Substitutions in a minibinder against the Fusarium hypersensitive response-inducing protein

The target was the hypersensitive response-inducing protein from Fusarium.

Target sequence: MKFFTTALLSAAAVSGYAVYEVKDFTASCVPHSTFCNYEFKVIQSGSMETWKTPVHCSAHVQSANYLLPDVKDAKCEDSSRTFSVKRSKKGLTFSVSQPVSPISNTVGKHFIPNKQLWQSKEPNAEIQAYKGPKDFKLNSTD

Starting binder sequence: GEEERQMIVRTLYMIFEELEKMKKRLERLAKKAGGETKEMTERLLNLTLMMFVFNFAIWNYYEAQ

Computed backbone of the complex, before any changes:
């Protein structure tokens, strides 16, 4: 009774066209503060990059409504990669972008549905935090 | 020399144009394909993106000259 063969096939059958991989994704608003933090590690899929030397990305962003705020082109550490977060009614679209030629960027996206967002109902600490998987892929949506 | 630099920069620009064409065609194929063909196409897309990254590193080196 070994599921290794089935699990290997499932792991090898990666859905979609992945351009980046993300690990240790965290996003939360700070209690008793108007600031929220995004933090994660990212590497390019199918490349020579490894988790020994990932690109580190973070942002400390002010929110007017204690919800995880939009982010536009926040710079990652020691890298030309940037990330963005765009809120919609159904959740957050998280993306990473990198210039790869004088006229083009590689962009990978992942959708975070509202069910993966937790919000405190305490009267004096109404804050939002991400409670979904910490590791996921970013796909090209061209 | 400067002549060699100009040849390299011009060549890299032509390579980016061809990589972009290849990427677009592979993306269209990946949307229509299934099974083994789709898997192979997505591997080729990852290779194409790696070629972009390596060539852009060379481009940035010569832009810094």

All structures and effects described here were predicted by computation and have not been verified by measurement.

Trial 1. The W59Y variant was predicted to bind less strongly than the starting design. On the binder's second helix, tryptophan and tyrosine both rested against target loop residue P102, and binder E27 gained a hydrogen bond to target S140. The smaller ring may have covered the proline less well, but the contacts did not clearly explain the loss.

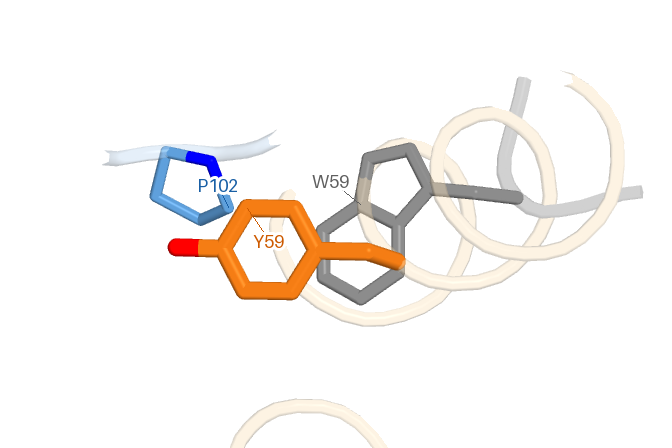
W59Y beside target P102, with the old side chain in gray, the new one in orange and target residues in blue. In every panel, a dashed line is a polar contact in that particular model; the text counts only contacts that most of the models share.

Trial 2. In the F52Y variant, the modelled interaction with the target was weaker than in the running best. F52, on the second helix, lay against target strand residues V100 and S101, whereas the variant could not be placed reliably. The added hydroxyl may have been hard to accommodate beside the nonpolar valine.

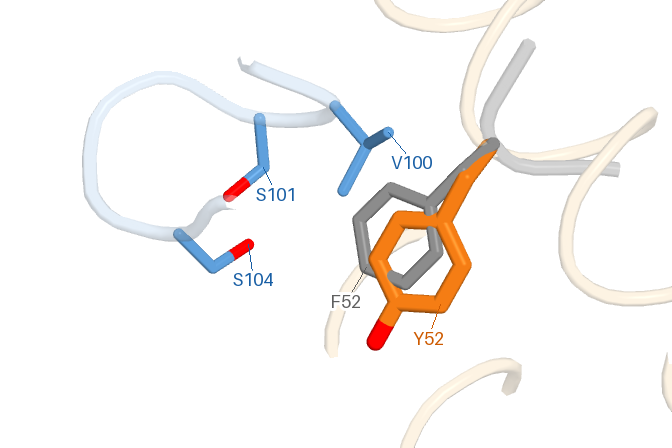
F52Y with target V100, S101 and S104.

Trial 3. The L45Y variant showed greatly reduced predicted binding. L45, also on the second helix, had packed against target strand residue Y17. No dependable binding arrangement emerged with tyrosine, whose rigid ring was perhaps too bulky for the space that leucine filled.

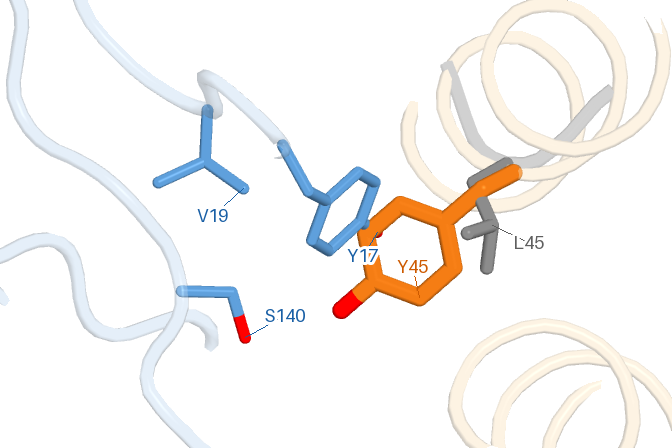
L45Y laid onto the earlier design's pose, with target Y17, V19 and S140.

Trial 4. Binding after L45D and W59F was predicted to fall sharply. The original residues had contacted target Y17 and P102, respectively, and the variant's position on the target was uncertain. A charge in place of leucine and a smaller ring at the proline could each have been costly, but their effects were not separated.

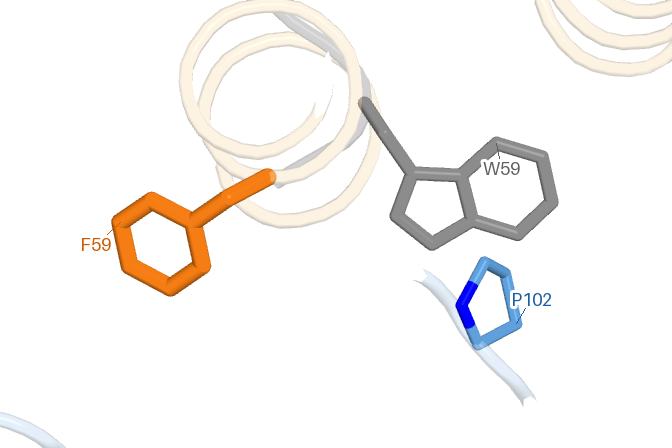
W59F laid onto the earlier design's pose, with target P102.

Trial 5. The N46Y variant was computed to bind less strongly than the running best. N46, on the second helix, had formed a hydrogen bond to the backbone of target strand residue A18. Tyrosine may have been too long to preserve that bond, although the variant's structure was too uncertain to confirm this.

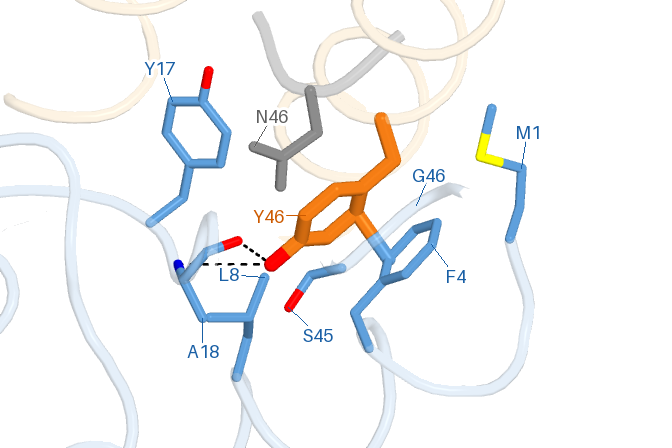
N46Y with target M1, F4, L8, Y17, A18, S45 and G46.

Trial 6. In the N46H variant, the predicted interaction was much stronger, and this design became the running best. Histidine kept the hydrogen bond to the target A18 backbone and added packing against target loop residues S45 and G46. Its compact, polar ring apparently supplied extra surface while holding a nitrogen within bonding distance.

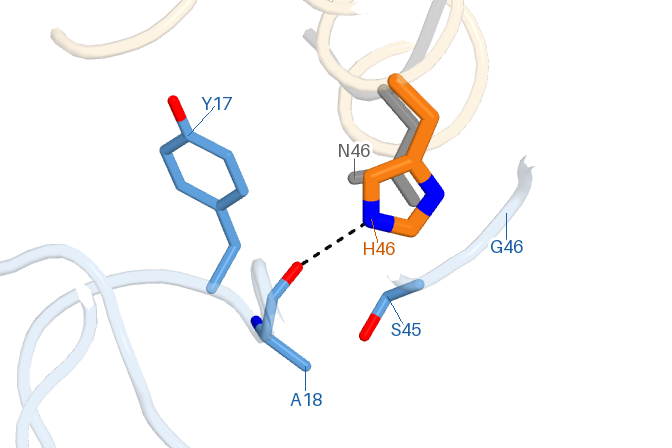
N46H with target Y17, A18, S45 and G46.

Trial 7. The F52L variant showed reduced binding in the model. Leucine still touched target V100 but lost the contact that phenylalanine had made with target S101. Hydrophobic character alone therefore seemed insufficient without the reach and flat face of the ring.

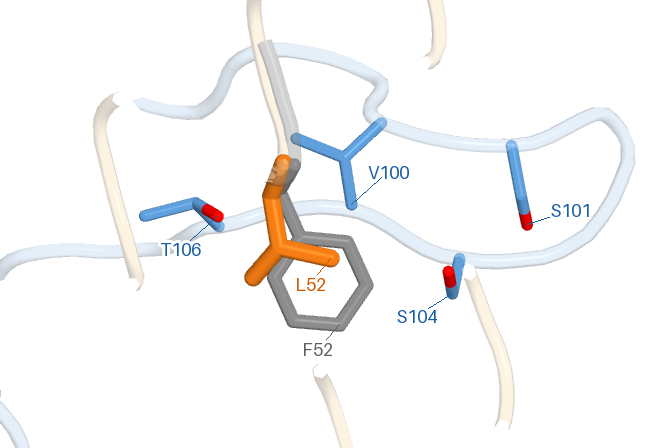
F52L with target V100, S101, S104 and T106.

Trial 8. Binding after L49I and W59Y was predicted to improve, and both substitutions were carried forward. On the second helix, L49 had contacted target V19, whereas I49 met target T106 on another strand. Y59 stayed against target P102. Because W59Y alone had been unfavorable in trial 1, the differently branched isoleucine was the likelier source of the gain, but it was not tested alone and the background had changed.

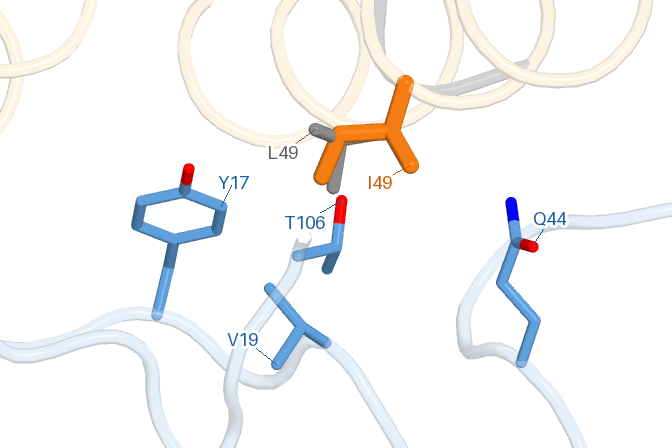
L49I with target Y17, V19, Q44 and T106.

Trial 9. The V53H variant was expected to bind less strongly than the running best. V53, on the second helix, had only grazed target Q44 and V100. Histidine formed a hydrogen bond to Q44 and packed against target Q98 and V100. These added contacts did not account for the decline, which might reflect the cost of partly burying a larger, polar group.

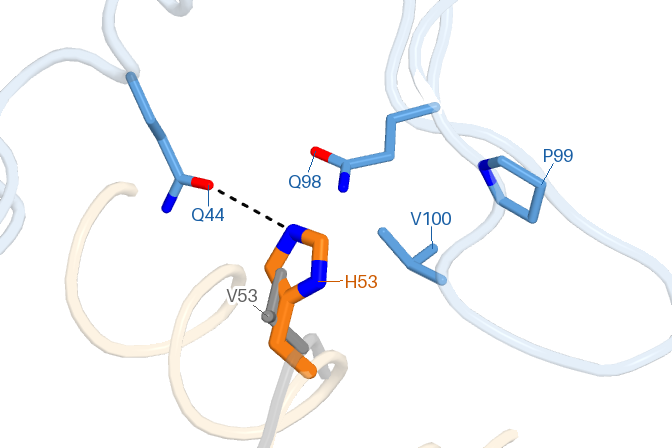
V53H with target Q44, Q98, P99 and V100.

Trial 10. In the F56M variant, the computed interaction was weaker than in the running best. From the second helix, both side chains reached target P99, V100, S101 and P102, so no lost partner explained the result. A rigid ring plausibly fitted this stretch more closely than flexible methionine did.

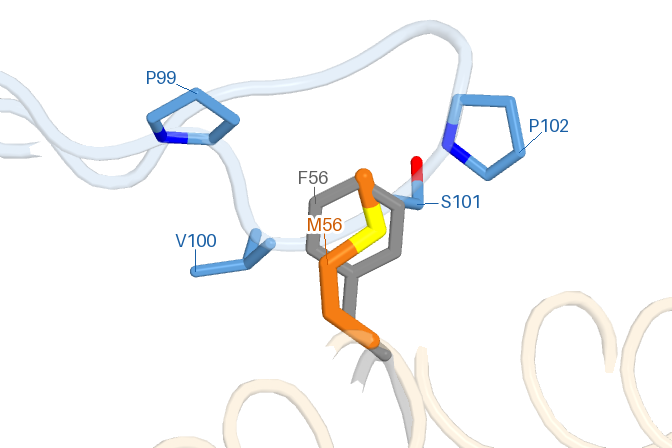
F56M with target P99, V100, S101 and P102.

Trial 11. The M50N variant showed improved predicted binding and became the running best. M50, on the second helix, had rested on target loop residues G46 and S47. Asparagine kept the S47 contact and formed hydrogen bonds to target Q44 and the G46 backbone. A short amide, able to both donate and accept such bonds, appeared to suit this polar patch.

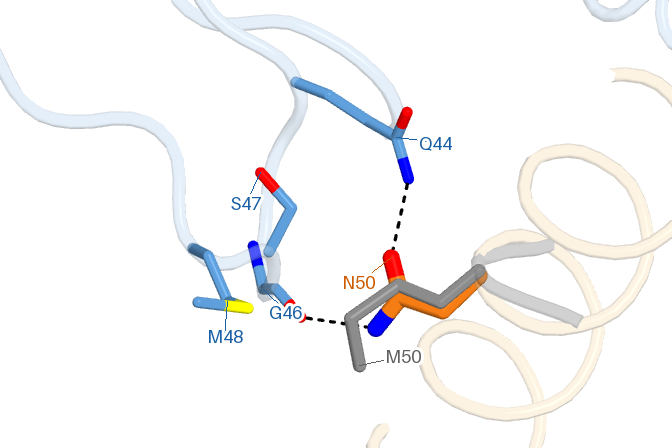
M50N with target Q44, G46, S47 and M48.

Trial 12. Binding after N50H was greatly reduced in the prediction. Histidine retained the bond to the target G46 backbone and the contact with target S47 but lost the bond to target Q44. Binder I49 gained a contact with target V19. The ring probably could not reproduce the geometry that let asparagine bridge strand and loop.

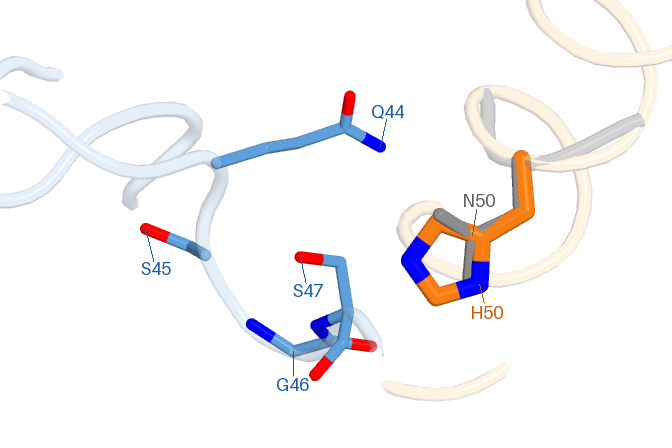
N50H with target Q44, S45, G46 and S47.

Trial 13. The L45E variant was predicted to bind far less strongly than the running best. Leucine had lain against target Y17, and with glutamate the model found no reliable placement. A carboxylate was probably a poor replacement for nonpolar surface beside that aromatic ring, a reading consistent with the aspartate-containing variant in trial 4.

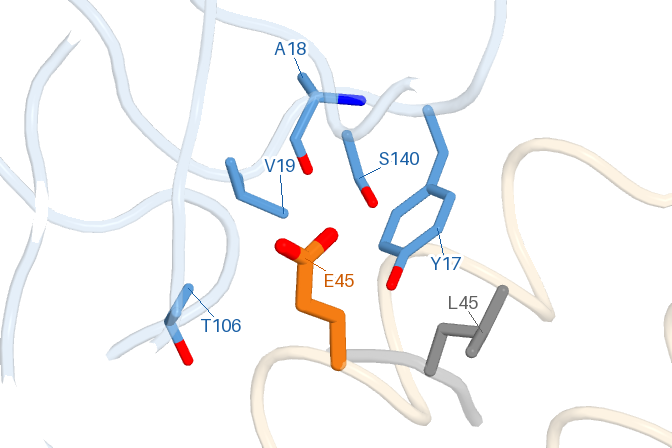
L45E laid onto the earlier design's pose, with target Y17, A18, V19, T106 and S140.

Trial 14. In the variant combining E20D and H46F, the modelled interaction was much weaker. On the first helix, E20 had only brushed target S104, and D20 made no lasting target contact. F46 preserved the packing against target S45 and G46 but, having no polar side-chain atom, lost the hydrogen bond to the target A18 backbone. That loss was a plausible cause, although a contribution from E20D could not be excluded.

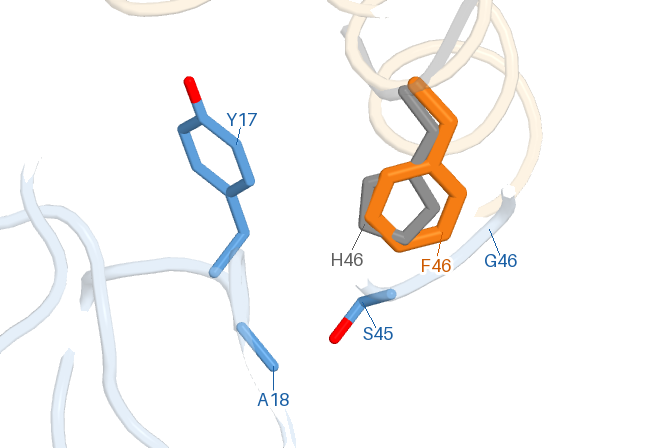
H46F with target Y17, A18, S45 and G46.

Trial 15. The K23Y variant showed a large drop in computed binding. K23, on the first helix, had made only marginal contact with target Y17. The new tyrosine packed against Y17 and formed a hydrogen bond to it, while binder E27 lost those same interactions. The substitution thus seemed to displace a better-suited partner.

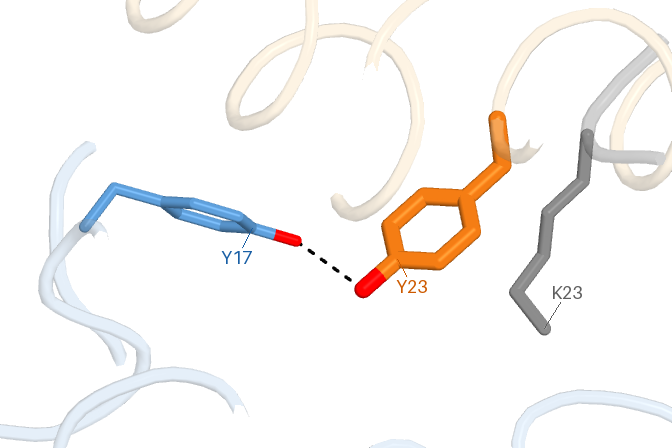
K23Y with target Y17.

Trial 16. Binding after N50E and Y59W was predicted to decline. E50 stayed against target S47 but exchanged the hydrogen bonds to target Q44 and G46 for one to the target M48 backbone. W59 contacted target P102, as tyrosine had. Since tryptophan had been preferred in trial 1, the altered bonding at position 50 was the likelier cause, though it was not isolated.

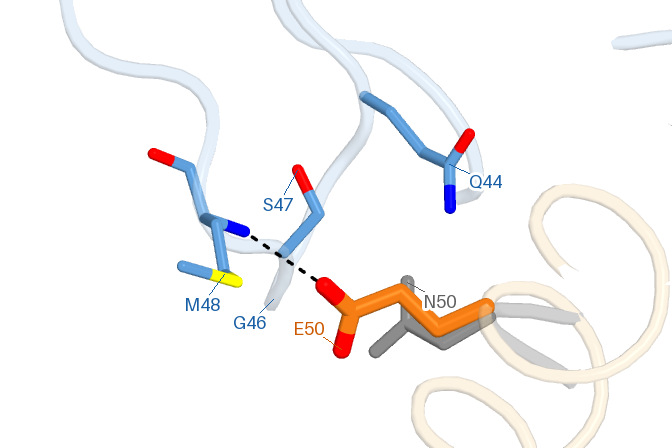
N50E with target Q44, G46, S47 and M48.

Trial 17. The F52V variant was computed to bind far less strongly than the running best. Valine kept the contact with target V100 but no longer reached target S101. Binder V53 settled against V100, and binder I49 lost its contact with target T106, suggesting that so short a side chain also disturbed the neighboring packing.

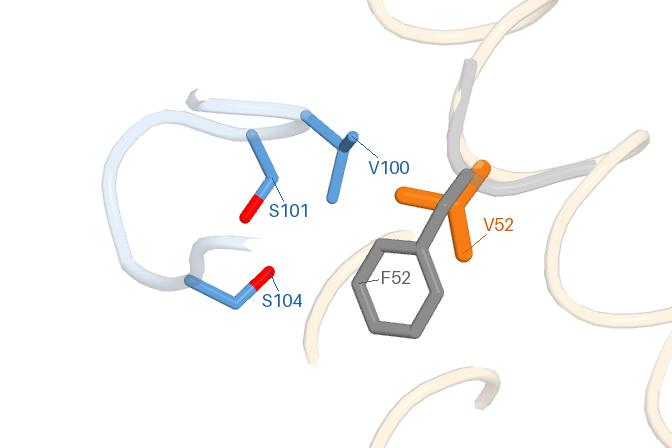
F52V with target V100, S101 and S104.

Trial 18. In the variant combining K23G and L45F, the predicted interaction was much weaker. Both original residues had bordered target Y17, the lysine only loosely, and the variant could not be positioned with confidence. Phenylalanine may have crowded the site, as proposed for tyrosine in trial 3, and glycine may have destabilized the first helix. The trial did not distinguish these possibilities.

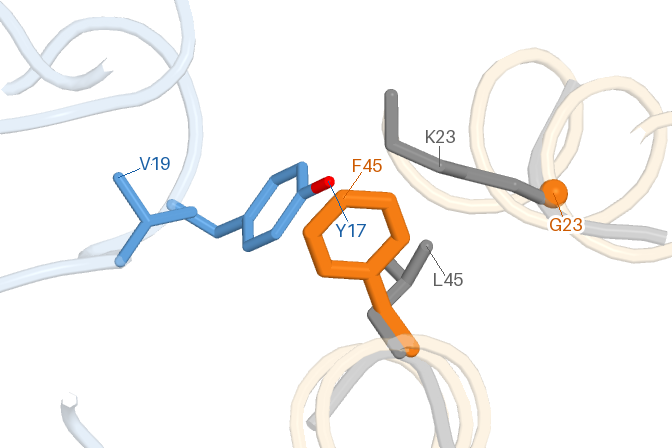
L45F and K23G laid onto the earlier design's pose, with target Y17 and V19.

Trial 19. The I49A variant showed reduced predicted binding. In the running best, I49 lay against target Y17 and T106, whereas alanine only skimmed target Q44. Removing the branched side chain probably left a gap that a new salt bridge between binder K31 and target D142 did not offset.

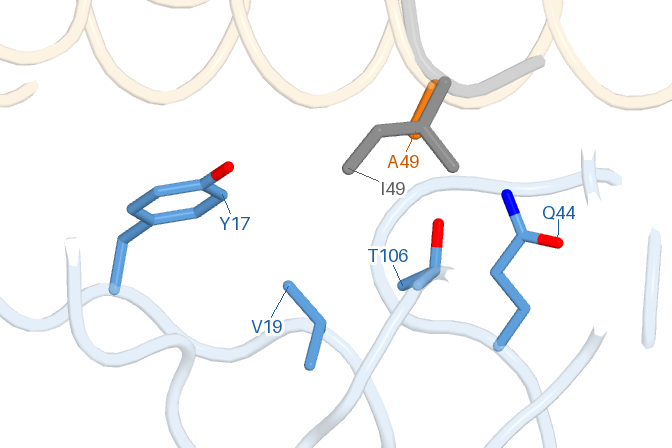
I49A with target Y17, V19, Q44 and T106.

The best design overall came from trial 11 and carried N46H, L49I, M50N and W59Y. It was predicted to bind far more strongly than the starting design, and its interface was modelled with confidence.

Final binder sequence: GEEERQMIVRTLYMIFEELEKMKKRLERLAKKAGGETKEMTERLLHLTINMFVFNFAIYNYYEAQ

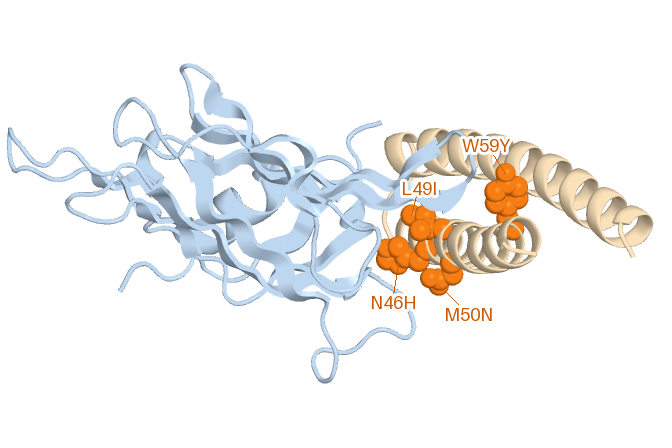
The final complex, with the target in pale blue, the binder in pale orange and the side chains that differ from the start as orange spheres.

The predictions favored a binder whose second helix combined compact polar residues with closely fitted nonpolar ones. Histidine was preferred at binder position 46, bonding to the target A18 backbone while packing against the adjacent loop, and asparagine at 50, linking target Q44 and G46. Near target Y17 and T106, the preference was for aliphatic side chains, with leucine at 45 and isoleucine at 49. Along target P99 to P102, phenylalanine was favored at 52 and 56. An aromatic residue at 59 joined binder Y13 and F16 around P102, although tyrosine was never shown to be better than tryptophan there.

The predictions disfavored charged or aromatic residues at binder position 45, six-membered rings at 46, alanine at 49, histidine or glutamate at 50, smaller side chains or an added hydroxyl at 52, and methionine at 56, with some of this evidence coming from paired substitutions. They also weighed against histidine at 53 and tyrosine at 23, both of which made new contacts yet weakened modelled binding, the latter while displacing binder E27 from target Y17.